Interviewer: The target is a bacterial bifunctional deaminase-reductase C-terminal domain-containing protein from Bacillota: MKKVILYIGMSLDGYIADKDMKVDWMNGDDLNNQESSYDKFVKSIDTIIMGYTTYHQVINVLAKDNWPYKGIMTYVITHRLLSNQEEIIFTNEKLFDLIQRLKKTKGKNIWICGGASIVNQLIRLNLIDEYRITIIPIILGAGIKLFEENNNEIKLKLVARDCYNGMMEICYQKR

The starting minibinder is: MTEEERKKRREELEDEAADSLDDIVFMINMQFFAAKGDPELRERYEAGIKDETKEHKRLLEEIAKL

Designer: Every structure and effect here is predicted, and none rests on a binding measurement.

Interviewer: What's the effect of N29Y on binding?

Designer: Strongly negative, by prediction. In the parent, meaning the best design so far, binder Asn29 hydrogen-bonds to the backbone of target Gly9. The mutant has no reliable bound structure, so I can only infer that a rigid ring is too bulky against that strand.

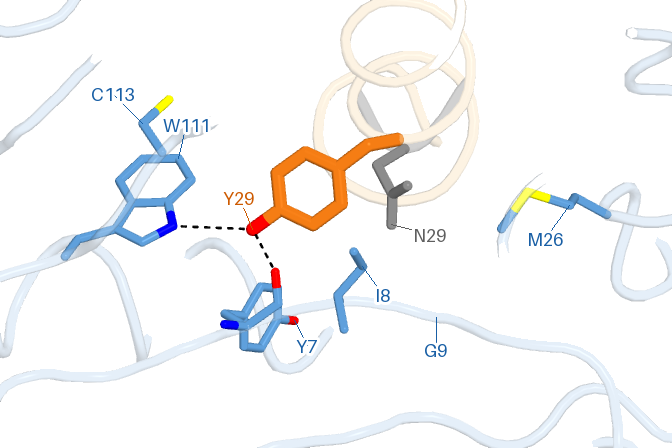
Binder swap N29Y, old side chain gray and new one orange, with target residues including Tyr7, Ile8 and Gly9 in blue. The close-ups each come from a single predicted structure, whose polar contacts are dashed; some don't hold up in repeat predictions, and the text doesn't count them.

Interviewer: Does D19G/Q31M make the binder less effective?

Designer: No, it is predicted to be about equally effective, and the parent stays. Binder Gly19 gives up the contact that aspartate makes with target Thr53, while Met31 lies against target Val23 as glutamine does. Neither original side chain seems essential, though the swaps could offset each other.

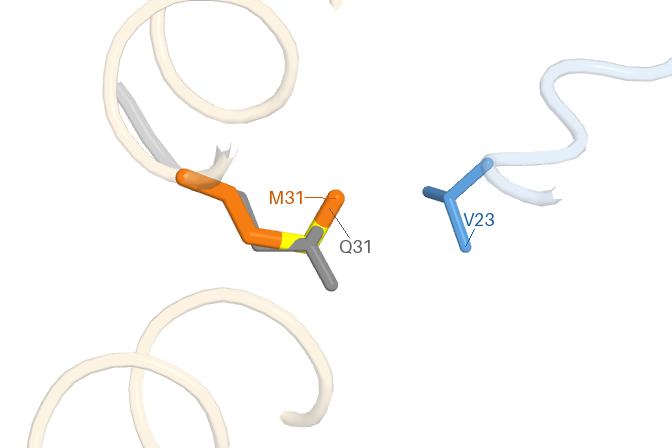
Binder swap Q31M beside target Val23.

Interviewer: Does D22Q/F26I reduce binding?

Designer: Yes, it reduces predicted binding. The parent's Asp22 hydrogen-bonds to the target backbone at Ala116 and Ser117, and its Phe26 rests against target Thr54, Val58 and Cys113. The mutant cannot be placed with confidence. Losing the charge, the ring or both could be responsible.

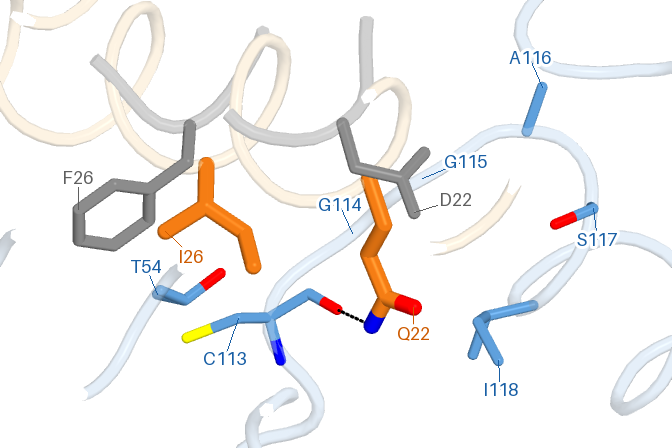
Binder swaps D22Q/F26I with target Thr54 and Cys113 through Ile118.

Interviewer: Imagine the parent with only D22Y changed. How does its affinity compare?

Designer: Predicted affinity is higher, and this becomes the parent. Binder Tyr22 trades aspartate's backbone hydrogen bonds for packing against target Ile16, Gly114, Gly115, Ala116 and Val119. The broader nonpolar contact may outweigh the lost bonds in this sequence.

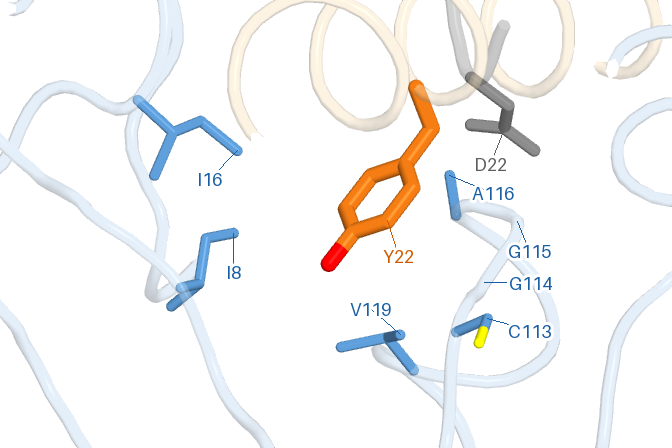
Binder swap D22Y with target Ile16, Gly114, Gly115, Ala116 and Val119.

Interviewer: Should the F32K mutant bind worse than the parent?

Designer: Yes, it is expected to bind far worse. Phe32, on the binder's first helix, sits against target Met26 and Met167, and with lysine there is no dependable pose. Methionines make good partners for an aromatic ring but offer little to a charge, which probably explains the loss.

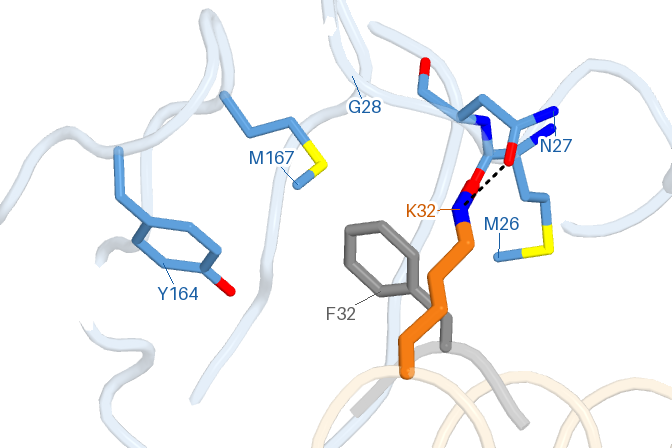
Binder swap F32K with target Met26, Tyr164 and Met167.

Interviewer: What does Y22L/I49M do to binding?

Designer: The computed effect is strongly negative. The parent's Tyr22 covers target Gly114 through Ala116, and Ile49, on its second helix, touches target Val23. Leucine may fill the tyrosine's site poorly, but the mutant's placement is uncertain and I cannot divide the blame between the swaps.

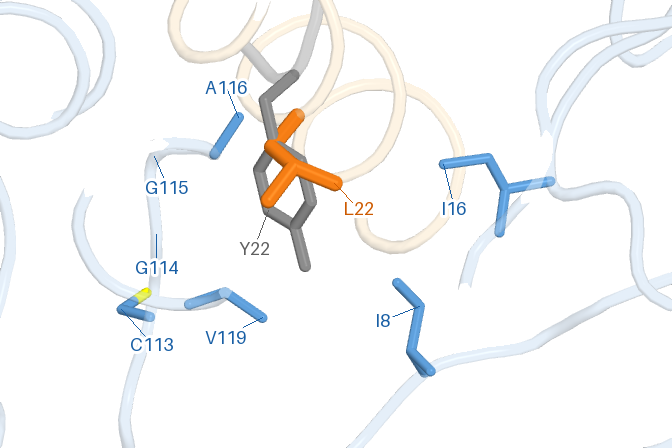
Binder swap Y22L with target Ile16, Gly114, Gly115, Ala116 and Val119.

Interviewer: Is the binder less effective with I28L?

Designer: No, it is modelled as about equally effective, so the parent is unchanged. Binder Ile28 touches target Val23 and Met26, whereas Leu28 keeps only Val23. This target loop seems to tolerate a differently branched hydrophobic side chain of the same size.

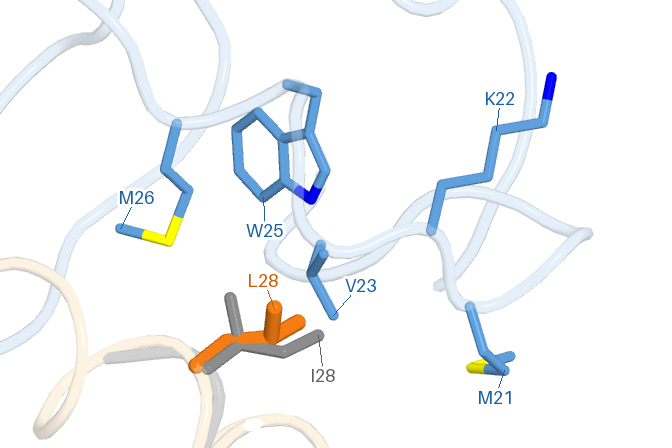
Binder swap I28L with target Met21, Val23 and Met26.

Interviewer: Does D23A/Q31R weaken binding?

Designer: No, it increases predicted binding, and both swaps carry forward. Binder Asp23 hydrogen-bonds to target Thr53 and Thr54, while Ala23 simply rests on Thr53. Binder Arg31 settles against target Val23, which glutamine only grazes. Perhaps aspartate's bonds do not repay the cost of stripping water from its charge, but neither swap is seen alone.

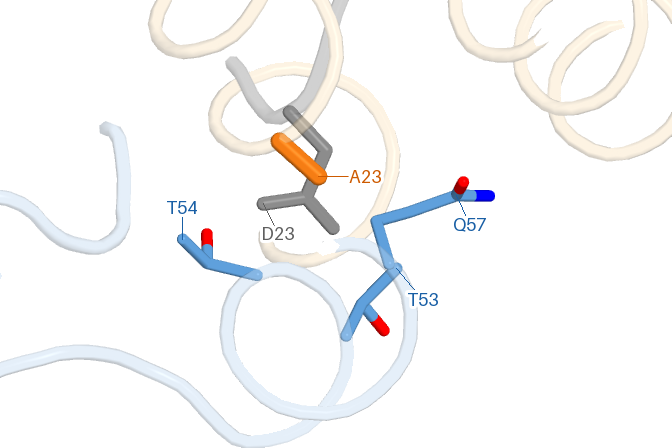
Binder swap D23A with target Thr53, Thr54 and Gln57.

Interviewer: Would you expect F33Q/L41N to bind worse than this parent?

Designer: Yes, the prediction is worse. Binder Phe33 lies among target Tyr7, Gly9, Ser36, Tyr38 and Thr134. Gln33 gains a hydrogen bond to that Tyr7 but loses Gly9 and Thr134. Binder Leu41 only brushes target Leu62, and Asn41 makes no lasting contact. Losing the ring is the likelier cause, though it is not isolated.

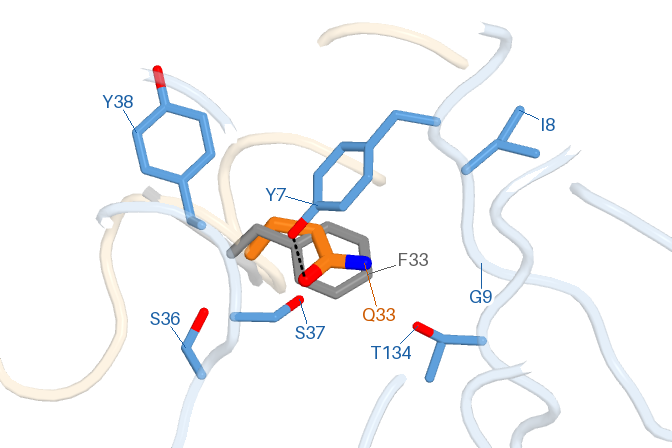
Binder swap F33Q with target Tyr7, Gly9, Ser36, Tyr38 and Thr134.

Interviewer: Suppose N29Q is the only difference from the parent. Where does affinity land?

Designer: Roughly unchanged in the prediction, so asparagine stays. Binder Gln29 keeps the contact with target Ile8 and the bond to the Gly9 backbone, and adds a bond to the backbone of target Ile16 without clear benefit. The site appears to accept either amide, in contrast to tyrosine.

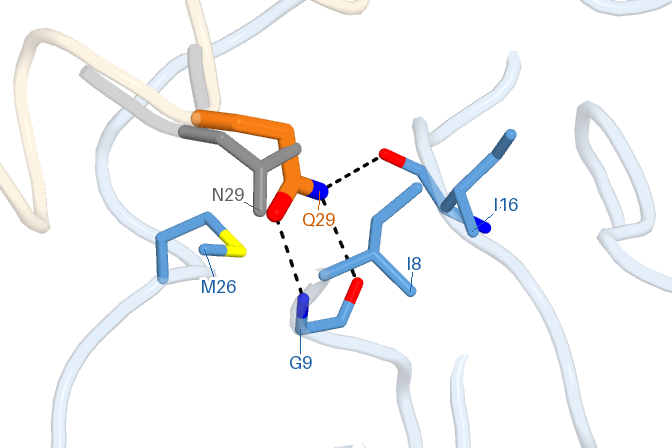
Binder swap N29Q with target Ile8, Gly9, Ile16 and Met26.

Interviewer: What's the effect of Y22D?

Designer: Strongly positive for predicted binding, and this becomes the parent. Binder Asp22 gives up tyrosine's reach to target Val119 and hydrogen-bonds to the target backbone at Gly115, Ala116, Ser117 and Ile118. A helix begins there, and its free backbone NH groups suit a carboxylate.

Interviewer: Then why does tyrosine come out ahead in the starting sequence?

Designer: The two settings differ only by D23A/Q31R, so the preference depends on that pair. Removing the neighbouring negative charge may let Asp22 seat better, which would fit its more extensive bonding here, but that is an inference.

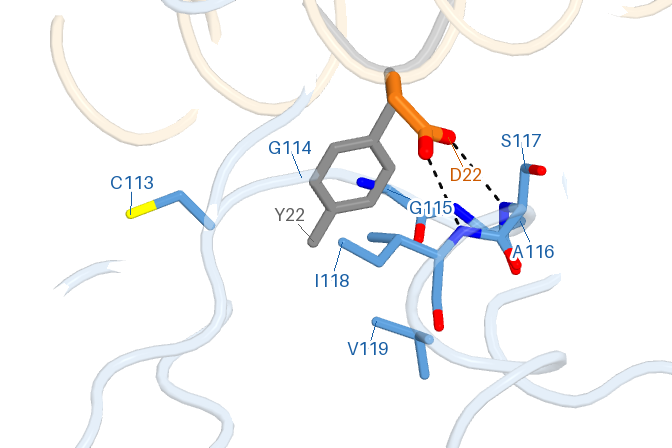
Binder swap Y22D with target Cys113 through Val119.

Interviewer: Does D22L leave the binder less effective?

Designer: Yes, it is predicted to be less effective. Binder Leu22 still lies against target Gly114 and Gly115 and touches Ile118, but its side chain cannot accept hydrogen bonds. It probably covers the end of the helix without satisfying the backbone there.

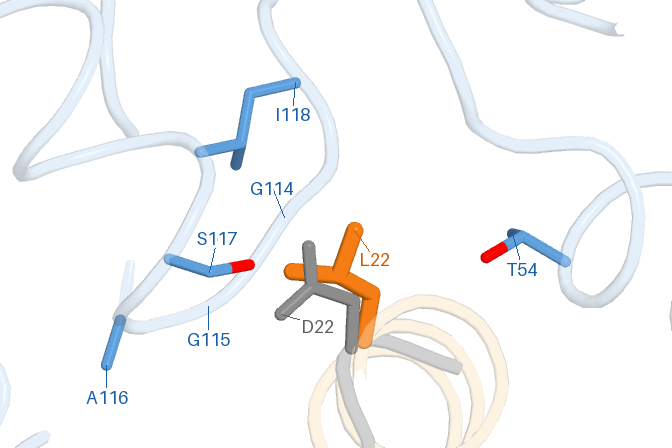
Binder swap D22L with target Thr54 and Gly114 through Ile118.

Interviewer: Does D22W/G48N lower binding?

Designer: Yes, computed binding falls sharply. Binder Trp22 replaces aspartate's bonds with packing much like tyrosine's, also reaching target Ile8. Binder Gly48 hardly meets the target, whereas Asn48 hydrogen-bonds to target Gln57 and Asn60. Losing the carboxylate plausibly hurts, as with leucine, although Asn48 could contribute despite its new bonds.

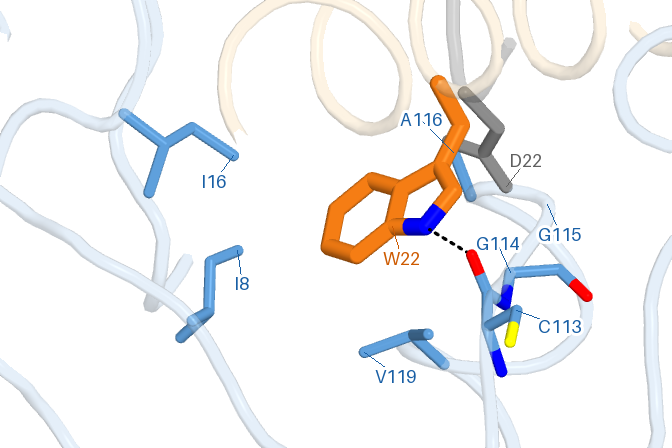
Binder swap D22W with target Ile8, Ile16, Gly114, Gly115, Ala116 and Val119.

Interviewer: Picture the parent with just A23L. How does its affinity compare?

Designer: Its modelled affinity is lower. Binder Leu23 keeps alanine's contacts with target Thr53 and Thr54 and extends to Gln57, but binder Asp19 loses its packing and hydrogen bonds with target Thr53. The larger side chain may push that turn of the binder's helix away.

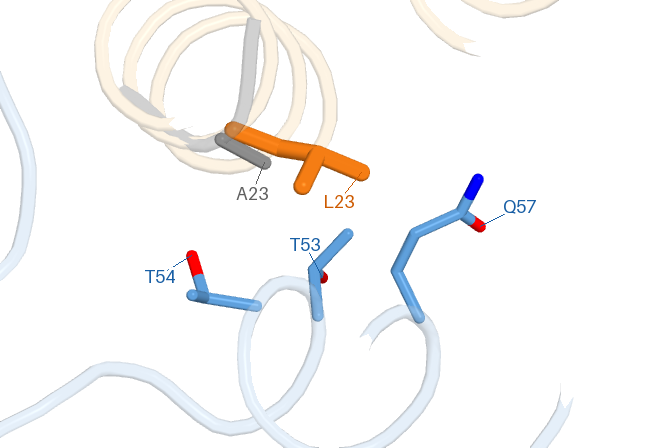
Binder swap A23L with target Thr53, Thr54 and Gln57.

Interviewer: Should F33Y bind worse than the parent?

Designer: No, it is expected to bind about the same, and phenylalanine stays. Binder Tyr33 keeps the ring against target Tyr7, Ser36 and Tyr38, and hydrogen-bonds to target Thr134 and the Gly9 backbone. Those bonds may just repay the cost of burying a hydroxyl.

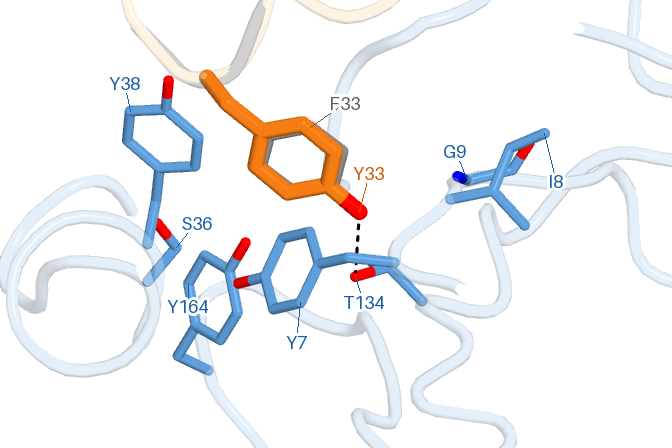
Binder swap F33Y with target Tyr7, Gly9, Ser36, Tyr38 and Thr134.

Interviewer: Which design ranks best overall?

Designer: The starting sequence with D23A/Q31R, since position 22 returns to aspartate. It is predicted to bind far better than the start, with a confidently modelled interface: MTEEERKKRREELEDEAADSLDAIVFMINMRFFAAKGDPELRERYEAGIKDETKEHKRLLEEIAKL

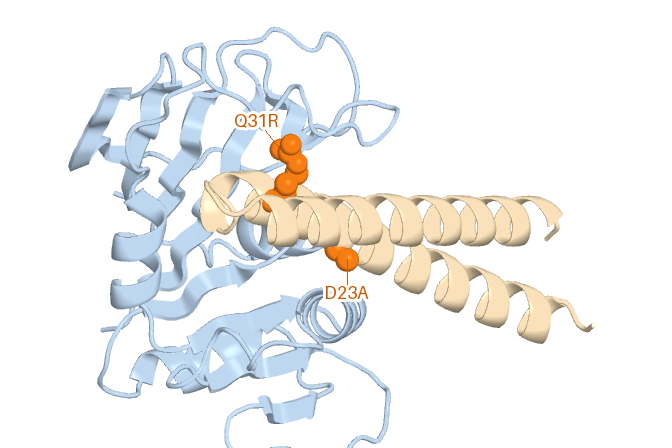
The whole final complex, target pale blue and binder pale orange, with the D23A/Q31R side chains as orange spheres.

Interviewer: So what does this target want from a binder?

Designer: The predictions favor a first helix that combines polar anchors on the target's backbone with hydrophobic packing. Binder Asp22 caps the target helix beginning at Ala116, and leads tyrosine and leucine when Ala23 and Arg31 are present. Binder position 29 suits an amide, asparagine or glutamine, that reaches target Gly9.

For packing, they favor binder Phe32 against target Met26 and Met167, and phenylalanine or tyrosine at binder position 33, beside target Tyr7 and Tyr38. Binder Phe26 looks worth keeping, though it is never changed alone, and position 28 takes isoleucine or leucine. They disfavor tyrosine at 29, lysine at 32, leucine in place of the small Ala23, and giving up Asp22 once Ala23 and Arg31 are in place.